A tyrosine on a loop stands out at one edge of an otherwise mostly helical site on PilT, the twitching motility protein of Snodgrassella. The binder here is a 68-residue minibinder.

Target sequence: MVKFLIDTNVFIQAKNFHYQFCFCEKFWNLILDLHERNILYSVKSVFYELTISNNKDELANWVTNNRPESFWLDHDKAASKYTEVINWAHNSQKFQEKAISDFADYDTADAWLVSYAAQFDYSIISQEKSNPDAKKKIYLADVAKEFNVPYFTIYEFLTKYTKPDFCYK

Starting binder: SRAVRFAVKMHIKFLKKIFKLEKEGSEFMLNVYLTIVDELEGVSEEEIEEGKEELRKTFEKLLEELKQ

This is the structural model for those sequences.
């Protein structure tokens, strides 16, 4: 069974644009249902990004009130892969020092997301686009490719998982 | 040597930040950062050991400051 880790920007974009609580509660209930079916998870660093920096908004309340302990995985368990990912960033010699520092910041979710996914065979759901030539920022989609982590936008995920017969084309 | 100095400075900054939040997490991350430095490529064993020692001394200093 394929398991997925969902990134912070998917929650934020859903709340602000595509799946606002006031008219699309089915999206938010789908998130809970997919977790109950052992398909959808995230990591604790994403939870902290959603609750600390959002100052108790509707999204922060939703994740706090609807948070099963099992949804928010302990990314520290992926420390071995995290070491490999950060060493890759250093040893590639492609990136500016600030890009590496931003990516390796303990408080940011990207490096932990890809590390957990690579170590435990998860796929990633995120809205961030690939930019493999960038030197000023390390993009999550590009790191996922480097570490053979399947990577999907929320739209690709919903299409593939809610309508599997579309995948035969 | 420049790659080691950057990595060590960066990890010292993060270690101090984590220590303020939760010192048990900072000890765990010290070991992660020591491993990252140990695996840097294109750097002499002597430079690696110097960088690792600087990280260890920083953590010891943080612990001593806590006792005050």
């Amino acid at each position: 069974m394929v398991k997925f880790l969902i990134d912070t920007n998917v929650f934020i974009q859903a709340k602000n644009f595509h799946y606002q609580f006031c008219f699309c509660e089915k999206f938010w209930n789908l998130i809970l249902d997919l977790h109950e079916r052992n398909i959808l998870y995230s990591v604790k660093s994403v939870f902290y990004e959603l609750t600390i920096s959002n100052n108790k908004d509707e999204l922060a309340n939703w994740v706090t009130n609807n948070r099963p302990e099992s949804f928010w995985l302990d990314h520290d368990k992926a420390a071995s892969k995290y070491t490999e990912v950060i060493n890759w960033a250093h040893n590639s010699q492609k990136f500016q020092e600030k890009a590496i520092s931003d990516f390796a910041d303990y408080d940011t979710a990207d490096a932990w997301l890809v590390s957990y996914a690579a170590q435990f065979d998860y796929s990633i759901i995120s809205q961030e686009k690939s930019n493999p030539d960038a030197k000023k920022k390390i993009y999550l989609a590009d790191v996922a490719k480097e570490f053979n982590v399947p990577y999907f936008t929320i739209y690709e995920f919903l299409t593939k998982y809610t309508k599997p017969d579309f995948c035969y084309k | 040597s420049r790659a080691v100095r950057f990595a060590v400075k960066m990890h010292i900054k993060f270690l101090k930040k984590i220590f303020k939040l939760e010192k048990e997490g900072s000890e765990f991350m010290l070991n992660v950062y020591l491993t990252i430095v140990d695996e840097l490529e294109g750097v002499s064993e002597e430079e690696i050991e110097e960088g690792k020692e600087e990280l260890r001394k920083t953590f010891e200093k943080l612990l001593e400051e806590l006792k005050q």

That tyrosine is target Y106. The binder's first helix runs from target H90 to this loop, while its second lies along target D76 to N87. All structures and outcomes here are computed, and none comes from an experiment. Each design is built on and compared with the reference, meaning the best design so far.

### Design 1: F6M, F28K, I36F

Binder F6 rests on target H90, E97 and I100, binder F28 on target D76 and A79, and binder I36 on target T83, I86 and N87. Mutating all three is computed to be unfavorable. The binder cannot be placed reliably, so contacts cannot explain why.

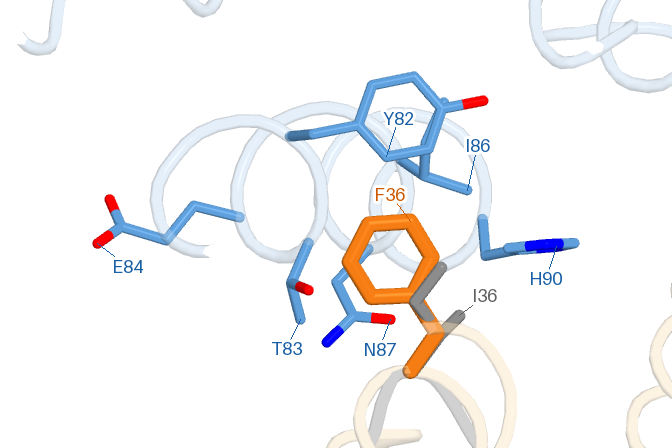
I36F overlaid on the earlier pose near target T83, I86 and N87, with the old side chain gray, the new one orange and target residues blue. Dashes in these pictures mark polar contacts in a single prediction; the discussion ignores those that don't recur across predictions.

### Design 2: F14N, I36N

Asparagine replaces both I36 and F14, which lies against target S101, A104 and D105. The pair is predicted to be harmful, and no dependable pose emerges. Lost hydrophobic surface may be responsible, though neither mutation is isolated.

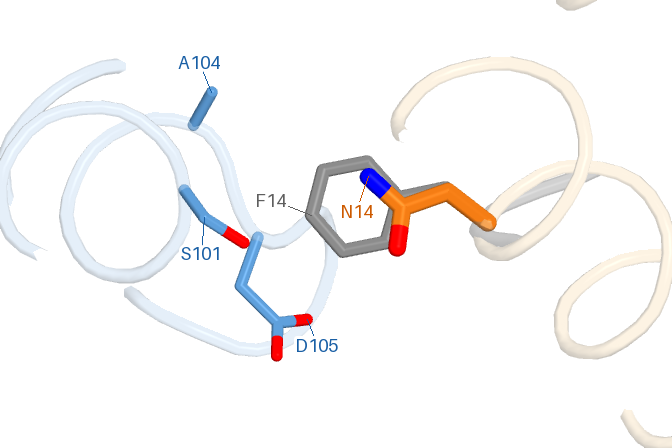
F14N overlaid on the earlier pose beside target S101, A104 and D105.

### Design 3: F28Y

This mutation adds a hydroxyl to the ring over target D76 and A79. It is predicted to be harmless but no improvement, so F28 stays. Tyrosine keeps the packing and hydrogen-bonds to the backbone of target D76, which suggests the ring already does the useful work.

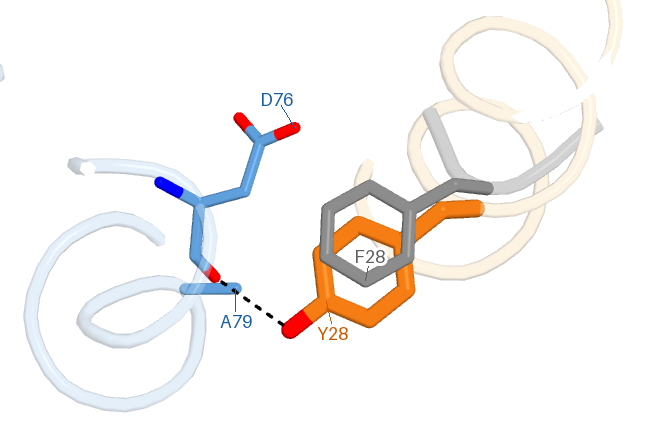
F28Y with target D76 and A79.

### Design 4: F6M, F14N, I36F

Both interface phenylalanines of helix 1 are replaced, along with the isoleucine on target T83, I86 and N87. The combination is computed to be unfavorable, again without a trustworthy pose. It shares F6M and I36F with design 1, making them suspects without proving anything.

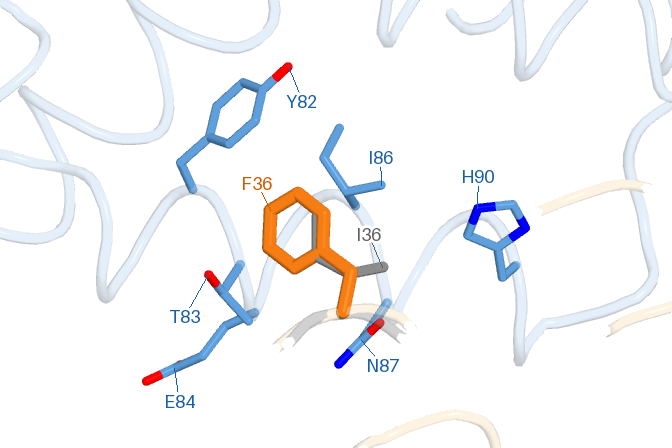
I36F superimposed on the earlier pose near target Y82, T83, I86 and N87.

### Design 5: E39N

E39, at the end of binder helix 2, hydrogen-bonds to target N87. Asparagine here is computed to be strongly favorable, and this design becomes the reference. The bond to target N87 gives way to a backbone hydrogen bond with target N91. A shorter, neutral side chain may let the helix end settle better against the target.

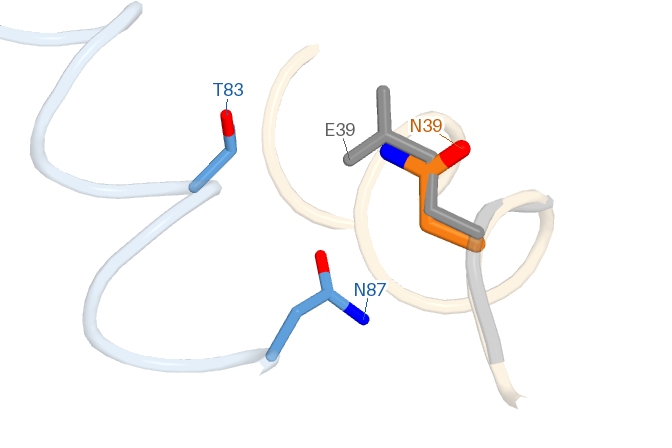
E39N beside target T83 and N87.

### Design 6: A3K, F14N, E22K

Binder A3 and E22 have no lasting target contact, while F14 covers target S101, A104 and D105. Together the mutations are predicted to be helpful, and all are carried forward.

K3 lies against target H90 and hydrogen-bonds to target N91, while K22 stays free. N14 bonds to the backbone of target A104 and Y106 and touches target D105 and Y106. An amide plausibly suits that exposed backbone, but F14N also appears in two losing designs, so its own contribution is uncertain.

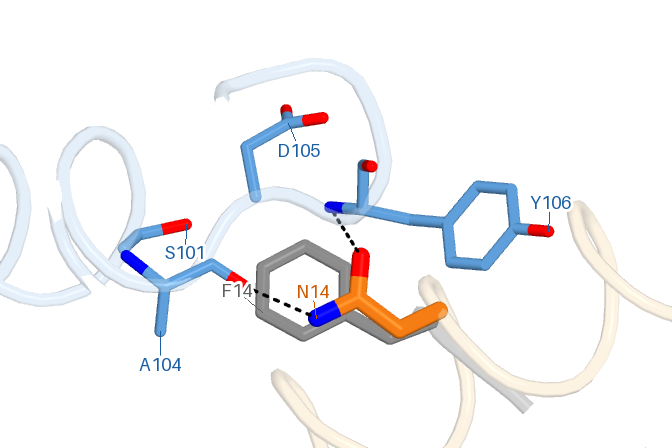
F14N with target S101, A104, D105 and Y106.

### Design 7: V4I, K22E, V32I

Of these binder residues, only V32 steadily touches the target, at Y82. The set is predicted to be harmful. I32 additionally reaches target A79, I4 and E22 stay unengaged, and binder N14 stops packing against target Y106. Extra bulk at 32 might shift the binder.

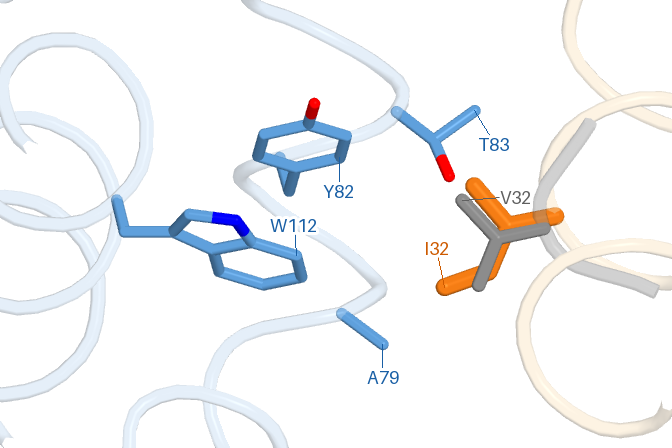
V32I among target A79, Y82, T83 and W112.

### Design 8: K3N, N39A

Both original residues hydrogen-bond to target N91, and K3 also leans on target H90. Replacing them is computed to be very unfavorable. N3 only grazes target H90, and A39 hardly reaches target N87 and N91. The lost bonds are a likely cause, though their shares cannot be separated.

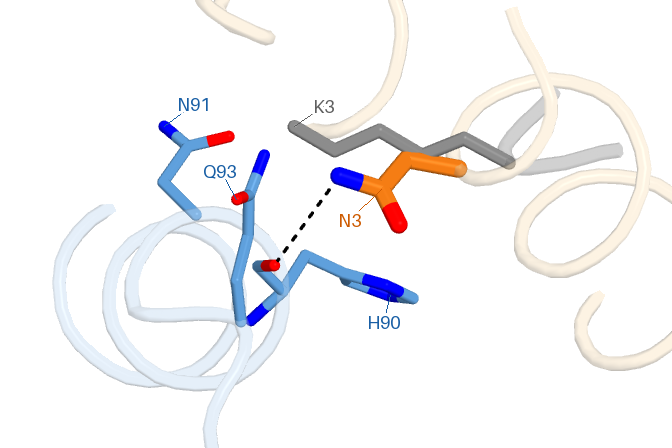
K3N near target H90, N91 and Q93.

### Design 9: I36L

I36 sits against target T83, I86 and N87, with a backbone hydrogen bond to the last. Its isomer is predicted to be harmful. Leucine keeps the same neighbors but loses the bond, so isoleucine's branching may help seat helix 2.

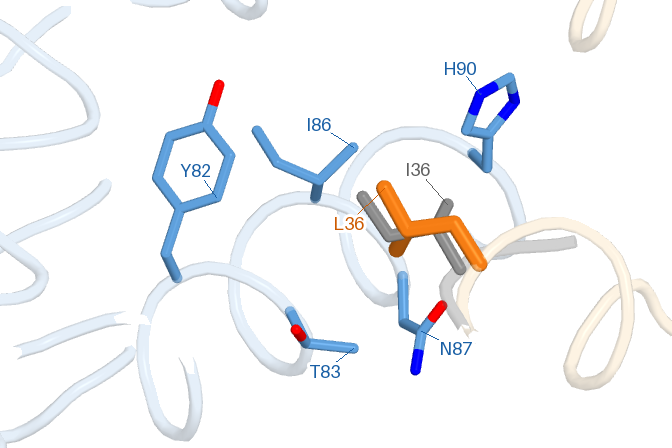
I36L with target T83, I86 and N87.

### Design 10: N14Y, M29L, N39Q

In the reference, N14 bonds to the backbone of target A104 and Y106, M29 touches target W112, and N39 bonds to target N91. This design is computed to be strongly unfavorable. Y14 bonds to target S101 instead, L29 trades target W112 for Y106, and Q39 keeps its backbone bond. The changes at 14 and 29 look more disruptive, but Q39 is not cleared.

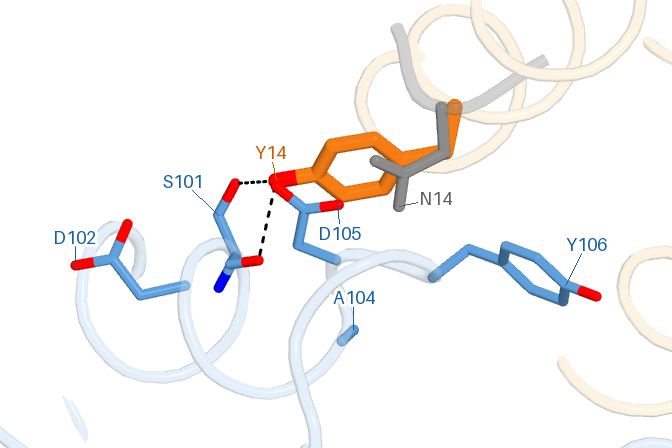
N14Y beside target S101, A104, D105 and Y106.

### Design 11: F6M, I18L, L40I

Binder F6 contacts target H90, E97, I100 and S101, while binder I18 touches target Y106 and binder L40 target H90. These mutations are predicted to be harmful. L18 keeps its contact, but neither M6 nor I40 holds target H90, and binder K3 loses its bond to target N91. Uncovering the histidine may be the cost.

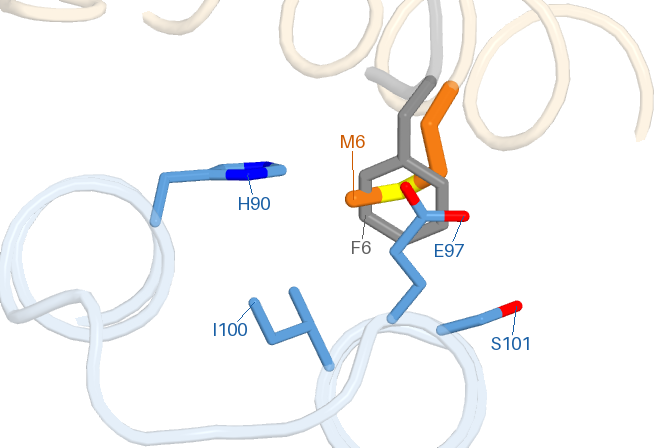
F6M with target H90, E97, I100 and S101.

### Design 12: K22E, G25R

Neither K22, in the binder's loop, nor G25, in helix 2, steadily contacts the target. Changing both is computed to be favorable, giving a new reference.

R25 forms a salt bridge with target D76, and E22 packs against and hydrogen-bonds to target Y106. Binder H11 gains a bond to target H90, while binder K17 loses its salt bridge to target D107. E22 is unengaged in earlier designs, so the arginine may help bring it into place.

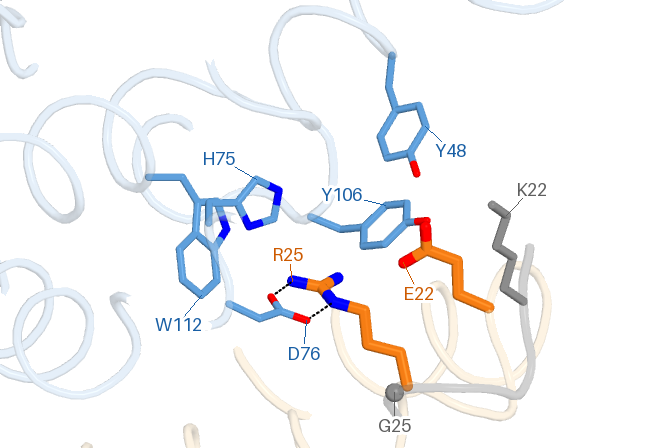
G25R and K22E near target Y48, D76, Y106 and W112.

### Design 13: F6Y, I36T

Hydroxyls are introduced at F6, on the target patch around H90 and I100, and at I36, on target T83 and I86. The result is predicted to be very harmful. T36 largely preserves its contacts, whereas Y6 retains only target E97. That hints at a poor fit for tyrosine, although threonine's polarity could also contribute.

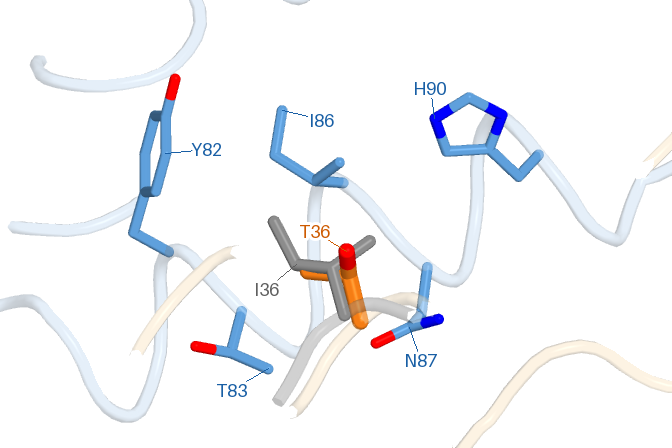
I36T beside target T83, I86 and N87.

### Design 14: E22F

Binder E22 touches and hydrogen-bonds to target Y106. Phenylalanine in its place is computed to be highly unfavorable. F22 finds no steady partner, and binder H11 loses its bond to target H90. Probably the tyrosine's hydroxyl favors an acceptor in this pose, which a phenyl ring cannot supply.

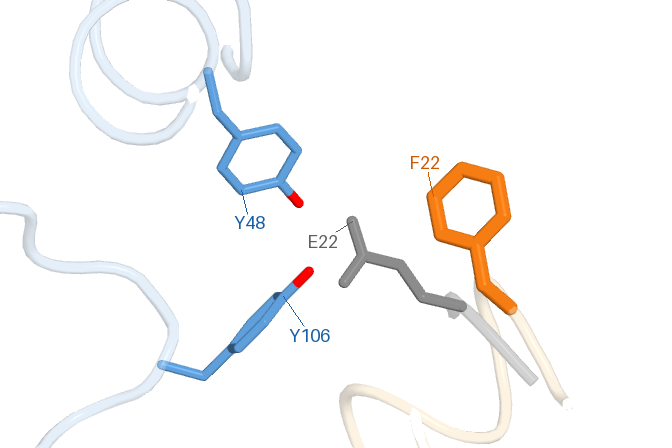
E22F near target Y48 and Y106.

### Design 15: L40N

L40, just past binder helix 2, rests on target H90. The mutation is predicted to be very harmful. N40 merely brushes target N87 and N91, and binder H11 again loses its bond. Since isoleucine also misses the histidine in design 11, leucine's shape and hydrophobicity both seem to matter.

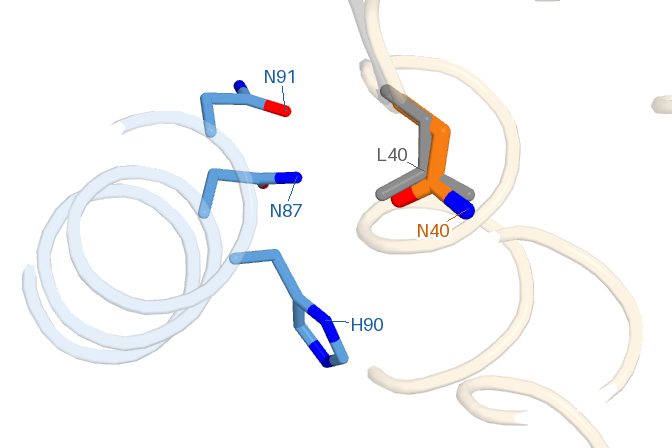
L40N with target N87, H90 and N91.

### Design 16: M10Y, V32H, N39Y

M10 nestles among target H90, I100, S101 and A104, while binder V32 meets target Y82 and binder N39 bonds to target N91. Rings at all three positions are computed to be strongly unfavorable. Crowding is plausible, but there is no reliable pose to check it against.

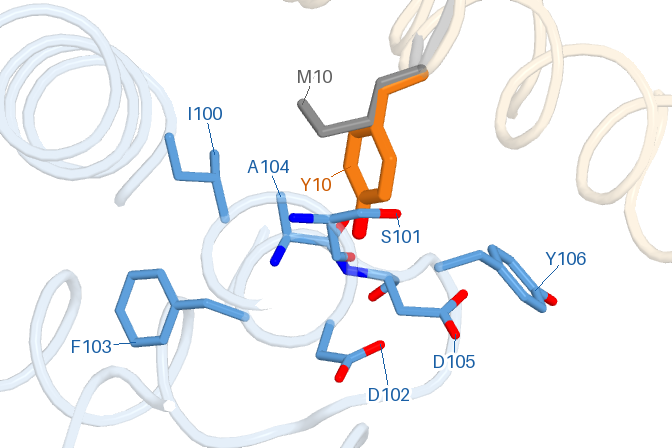
M10Y overlaid on the earlier pose near target I100, S101 and A104.

### Design 17: H11Y

Binder H11 hydrogen-bonds to target H90. Tyrosine is predicted to be neutral here, so H11 stays. Y11 bonds to the same partner, which may explain the tolerance, although binder N14 loses its bond to the backbone of target Y106.

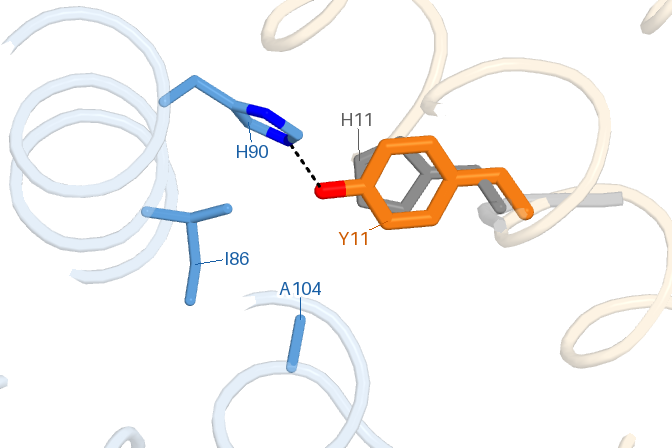
H11Y with target I86, H90 and A104.

### The resulting binder

Design 12 is the best overall, carrying A3K, F14N, G25R and E39N, with position 22 back at its original glutamate. It is computed to be far more favorable than the start, and its interface is confidently predicted.

Final binder: SRKVRFAVKMHIKNLKKIFKLEKERSEFMLNVYLTIVDNLEGVSEEEIEEGKEELRKTFEKLLEELKQ

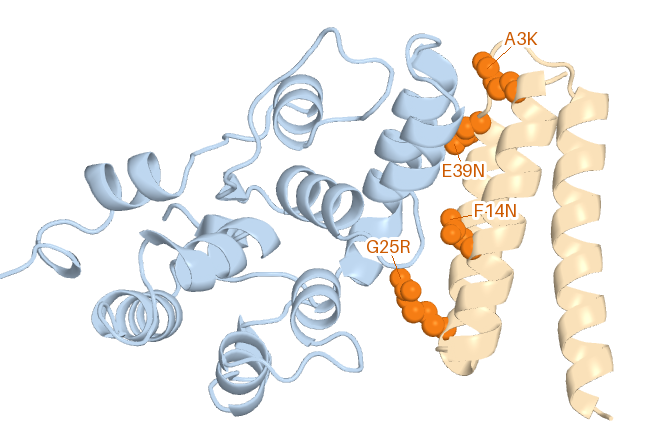
The final complex, with the target pale blue, the binder pale orange and side chains that differ from the start as orange spheres.

### What this target wants

The predictions favor a closely fitted hydrophobic center: binder F6, M10 and L40 around target H90, and binder I36 on target T83 and I86. Binder V32 and M29 cover target Y82 and W112, and position 28 accepts phenylalanine or tyrosine.

Around that center they favor well-placed polar groups. The clearest cases are binder N39 near target N91 and binder E22 at target Y106. Lysine at 3, asparagine at 14 and arginine at 25 are supported only in combinations, while histidine or tyrosine serves at 11.

The predictions argue against leucine at 36, asparagine at 40, glutamate at 39 and phenylalanine at 22. With less certainty, they also discourage replacing binder F6 or adding bulk at 10 and 32.